The target is a carbohydrate binding domain-containing protein from Algoriphagus, with the sequence: MKAGRNFSLILFLFLLVSCNAEEDFLPKGSQLLLNPNLSLYPDNVSPWTPLTSNTVQYGVSREVFLTGNRSLFIENKERSTAHAATWIQTYTGPMPAPGSTVELLAFVKGENVRDLTLGGRVHIGIQIFPRIAFDQSKSASATNEELFQGDFDWFLLKATLENFPKDAEKIQVGLFVPDLTLGKVYFDEINLIVR

The starting design is an 89-residue minibinder: DDDVIEVEESTFRRDGDPDPVEVTVTATLRDDGTVDVEATAEGAEDSARLPVSPRNGDEVSALLELFIRRPGRRPFVALVIVSVRLRRR

The site spans several target strands, carrying L51, Q127, F129 and F176, and the loops around G119, R131 and D179. The binder meets it with strands 1, 5 and 6 and nearby loops. All structures and effects on binding described here are computed, and should be read as plausible estimates rather than measurements. Each candidate is one binder mutation away from the template, the best design up to that point.

## Candidate 1: R13→N

R13→N, in strand 1, leaves predicted affinity about the same. The arginine has a backbone hydrogen bond to target S141, whereas asparagine only grazes S141 and H123. Binder R14, P20 and E22 also lose contacts, apparently at little cost. The starting design remains the template.

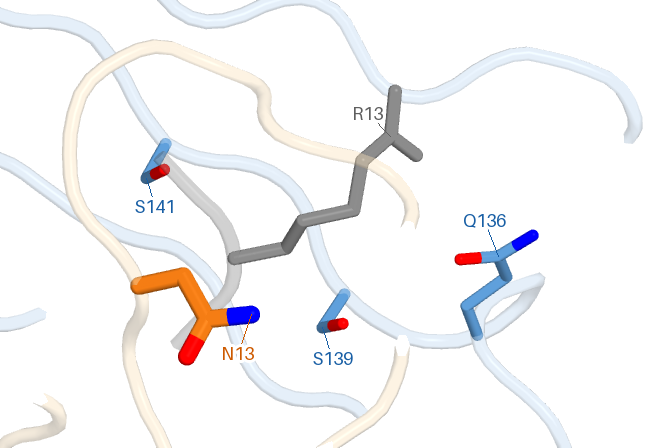
R13→N with target Q136, S139 and S141, showing the old side chain in gray, the new in orange and target residues in blue. Only one of the repeated predictions is pictured each time, with dashes for its possible hydrogen bonds; the text counts only contacts that most of the models share.

## Candidate 2: T11→V

With T11→V, also in strand 1, the design ranks higher and becomes the template. Threonine only brushes target Q127 and R131, while valine packs against R131. Exchanging a hydroxyl for a methyl plausibly suits the arginine's aliphatic stem while preserving a strand-favoring branched shape. Binder P20 gains contact with target F134, although binder E22 loses several interactions, including its salt bridge to R131.

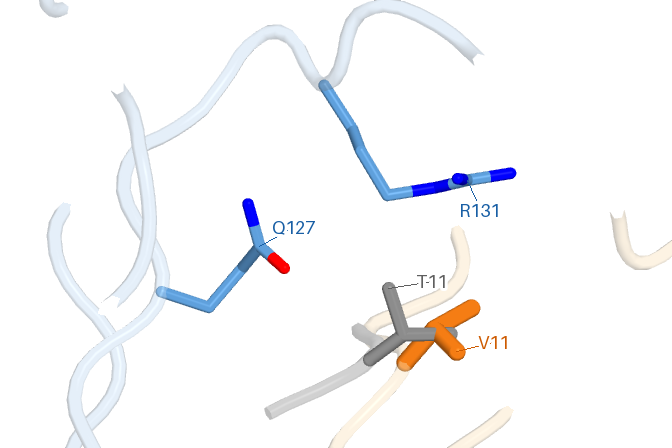
T11→V beside target Q127 and R131.

## Candidate 3: E65→H

Predicted affinity decreases sharply with E65→H in strand 5. Glutamate lies against target A84 and D179 and hydrogen bonds to the D179 backbone; histidine retains only the packing with D179. The lost contacts may matter more than relieving the repulsion between two acids.

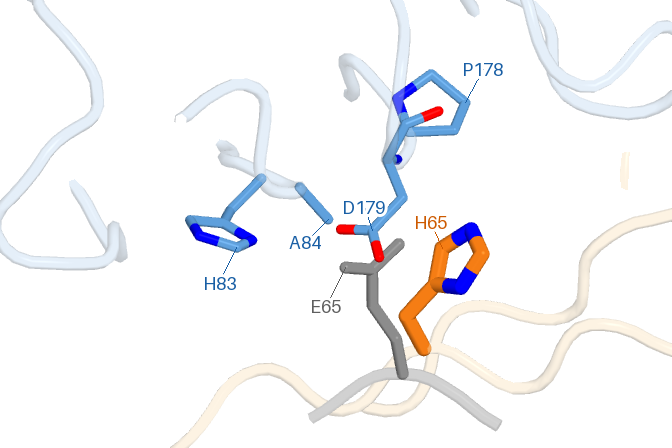
E65→H with target H83, A84, P178 and D179.

## Candidate 4: S10→N

The strand 1 mutation S10→N ranks far lower. Asparagine keeps serine's contact with target Q127 and hydrogen bond to Q172, and also reaches F129. However, binder E9 loses its packing with target R131, and binder E65 its hydrogen bond to target D179. The larger side chain may shift how the binder sits.

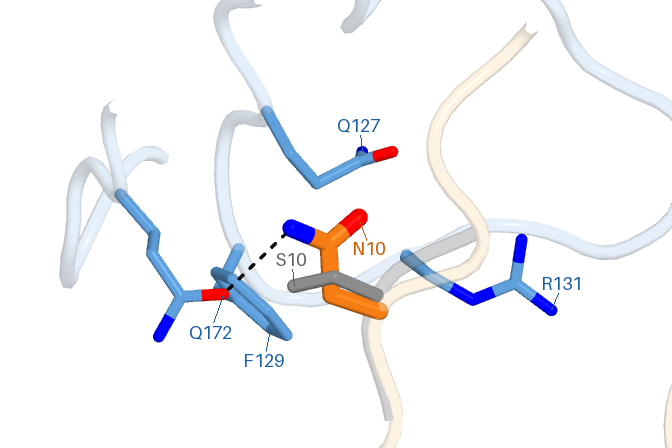
S10→N among target Q127, F129, R131 and Q172.

## Candidate 5: E9→F

E9→F, in strand 1, ranks about level with the template and is not carried forward. Phenylalanine gives up the salt bridge to target R131 but still rests against that residue, while binder V11 ceases to. An aromatic ring beside an arginine may compensate for the missing charge pair.

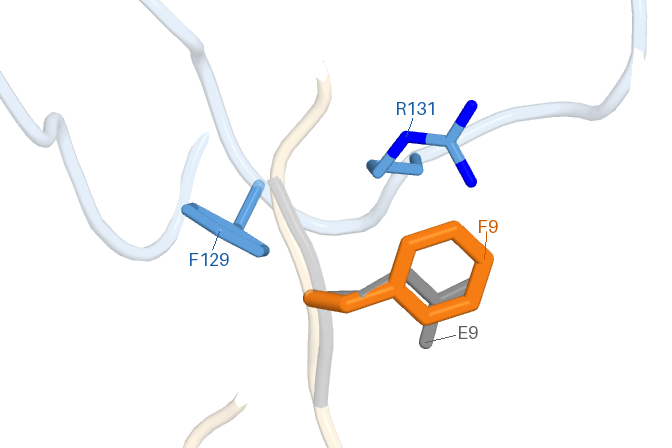
E9→F beside target F129 and R131.

## Candidate 6: E22→K

The loop mutation E22→K greatly decreases predicted affinity. Glutamate contacts target F134, but the lysine variant cannot be placed reliably on the target, so its contacts are unknown. Repulsion from target R131, which pairs with this glutamate in the starting design, is one possible cause.

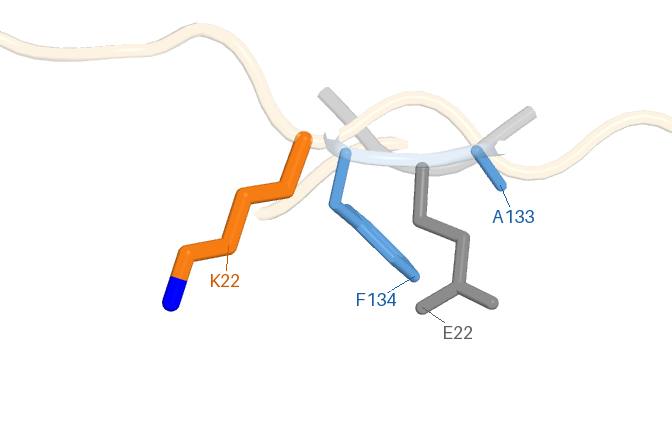
E22→K with target A133 and F134.

## Candidate 7: F67→R

The ranking is essentially unchanged by F67→R in strand 5, and the template keeps phenylalanine. Packing against target D179 gives way to a salt bridge with the same residue, which suggests that the two interactions are of similar worth here.

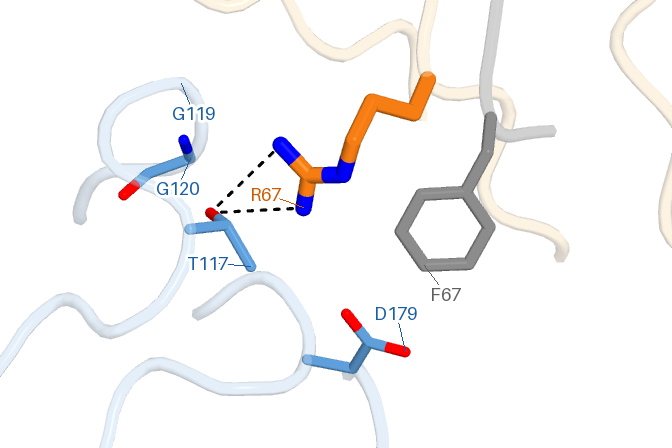
F67→R near target T117, G119, G120 and D179.

## Candidate 8: R14→S

Predicted affinity increases greatly with R14→S, in the loop after strand 1. In the template, arginine only skims target L118, G119 and E145. Serine hydrogen bonds to the G119 backbone and sits against target H123, and binder V77 gains a backbone-to-backbone hydrogen bond with G119. Binder R13 loses a hydrogen bond to target Q136. Removing a long, positive side chain near target R121 probably lets this target loop settle against the binder. The template now carries T11→V/R14→S.

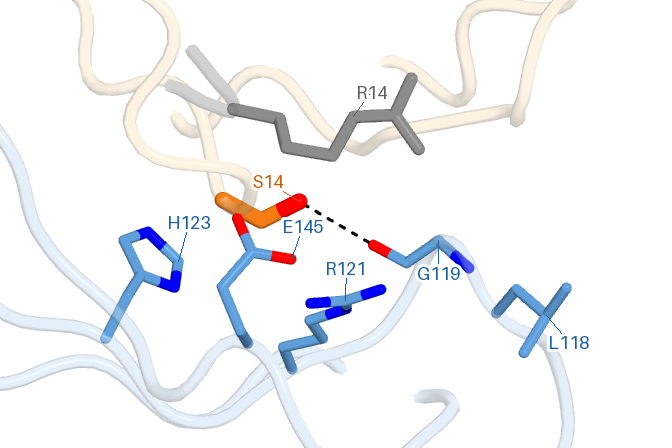
R14→S with target L118, G119, R121, H123 and E145.

## Candidate 9: E9→I

E9→I ranks far lower than the new template. Nonpolar contact replaces the salt bridge to target R131. Across the interface, binder V77 loses its bond to target G119, and binder F67 its contact with target L180. Isoleucine may lack the compensation an aromatic ring offers, although phenylalanine was assessed on an earlier template.

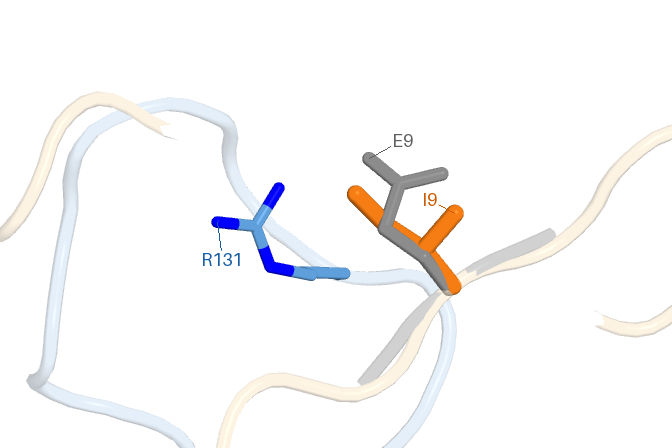
E9→I beside target R131.

## Candidate 10: D19→N

A large decrease in predicted affinity follows the loop mutation D19→N. Aspartate scarcely reaches target Q136, whereas asparagine forms a backbone hydrogen bond with it. That local gain may be outweighed by the loss of the binder V77 bond and F67 contact.

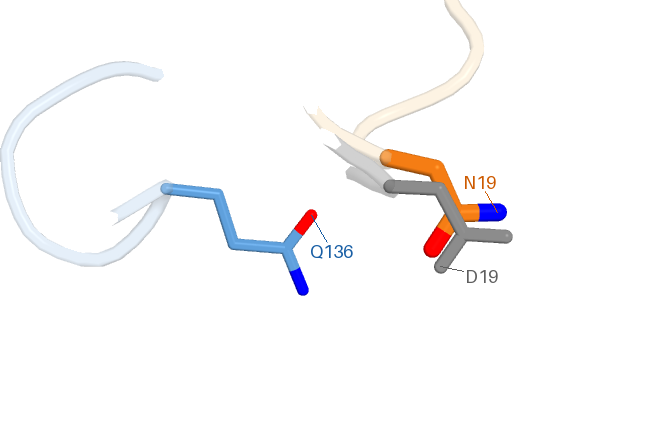
D19→N beside target Q136.

## Candidate 11: S61→Y

With S61→Y in strand 5, the design ranks much lower. Both side chains touch target L51, so the ring adds bulk without finding a new partner. Binder V77 and F67 again lose their interactions with target G119 and L180, perhaps because tyrosine displaces the binder's sheet.

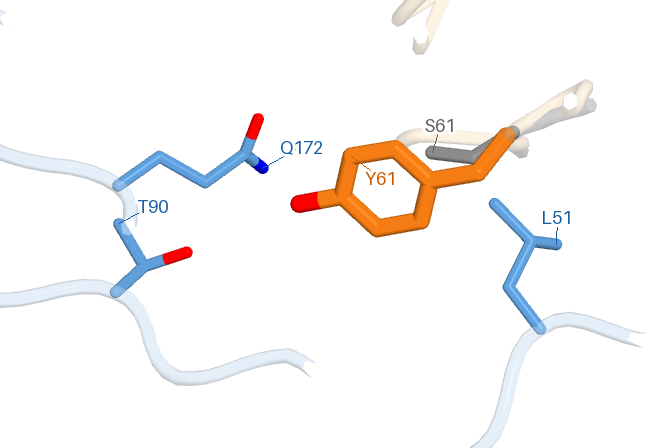
S61→Y with target L51, T90 and Q172.

## Candidate 12: E65→H

On the T11→V/R14→S template, E65→H again decreases predicted affinity steeply. This time histidine keeps the hydrogen bond to the target D179 backbone and the packing with P178 and D179. Binder R74 gains a salt bridge to target E145 and binder L79 reaches P178, but the V77 bond and F67 contact disappear. Both histidine candidates lose contact with target A84, making that a plausible shared cause.

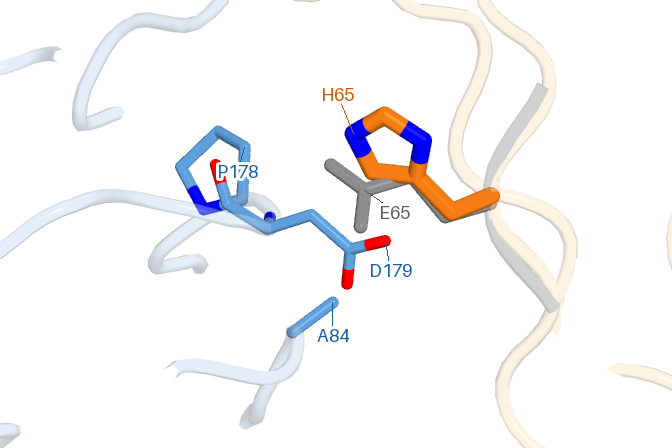
E65→H with target A84, P178 and D179.

## Candidate 13: S14→D

S14→D makes little difference to predicted affinity, so serine stays. Aspartate hydrogen bonds to the backbone of target R121 instead of G119 and lies against R121 and H123. Either short, polar residue seems to suit this loop. The binder V77 bond survives while binder F67 leaves target L180, suggesting that the latter contact is dispensable.

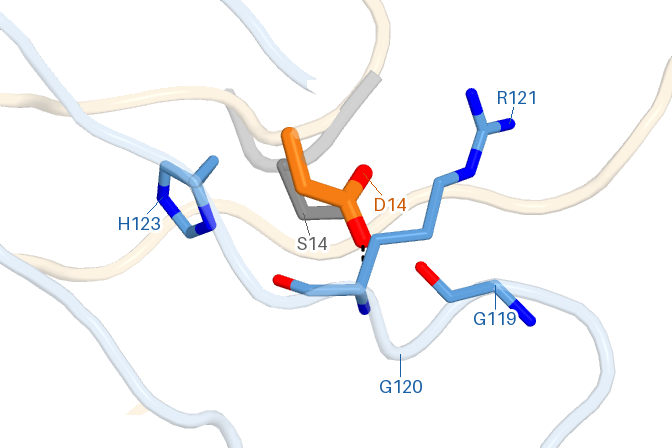
S14→D among target G119, G120, R121 and H123.

## Candidate 14: V11→Q

The V11→Q candidate ranks far lower. In this template, valine makes a backbone hydrogen bond to target Q127, while glutamine has only glancing contact with Q127 and R131. Binder D19 gains contact with target Q136, and the F67 contact is lost. A flexible, polar side chain may hold strand 1 in place less well than valine.

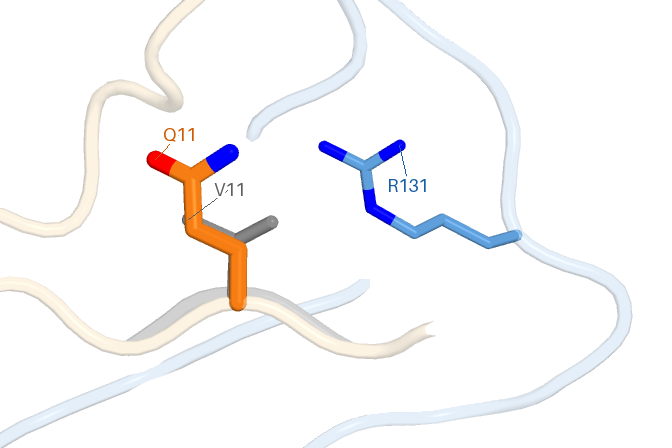
V11→Q beside target R131.

## Candidate 15: E9→H

Predicted affinity decreases with E9→H. Histidine packs against target R131 and forms hydrogen bonds with it, but the salt bridge is gone, as are the binder V77 bond and F67 contact. Its polar, aromatic ring may explain why it costs less than isoleucine.

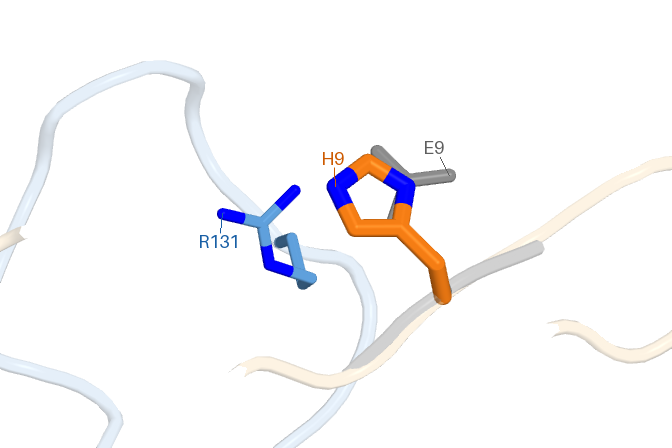
E9→H beside target R131.

## The final design and what the target favors

The best design is candidate 8, T11→V/R14→S, which ranks far higher than the start and has a confidently predicted interface: DDDVIEVEESVFRSDGDPDPVEVTVTATLRDDGTVDVEATAEGAEDSARLPVSPRNGDEVSALLELFIRRPGRRPFVALVIVSVRLRRR

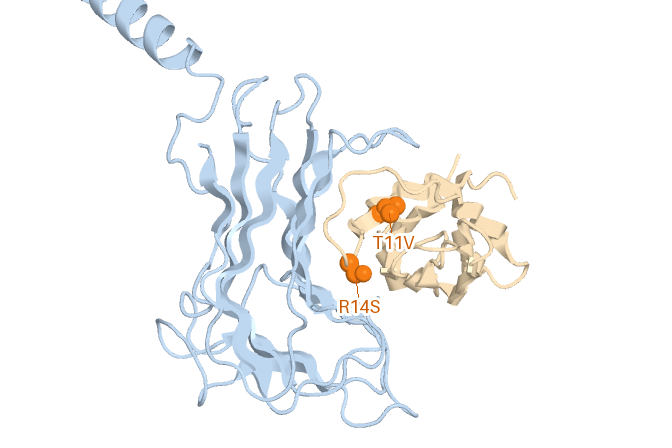
The final complex, with the target in pale blue, the binder in pale orange and the side chains that differ from the start as orange spheres.

In the modelled complex, hydrophobic binder residues cover the target strands: F12 meets G125, I126, Q127 and F176, L63 meets L51 and A84 to T86, and L79 and I81 flank F176. Binder E8 pairs with target K170. None of these binder positions is varied, so their importance is inferred from contacts alone.

The predictions favor valine at binder position 11 and a short, polar serine or aspartate at 14, with the V77 backbone bonded to target G119. They prefer serine to the larger residues tried at 10 and 61, and favor retaining the acids at 9, 19, 22 and 65. On earlier templates, asparagine at 13, phenylalanine at 9 and arginine at 67 are tolerated without benefit.

They disfavor isoleucine or histidine at 9, glutamine at 11, asparagine at 19, charge reversal at 22 and histidine at 65. More generally, they argue against gaining a local contact at the expense of backbone pairing with the target's G119 loop.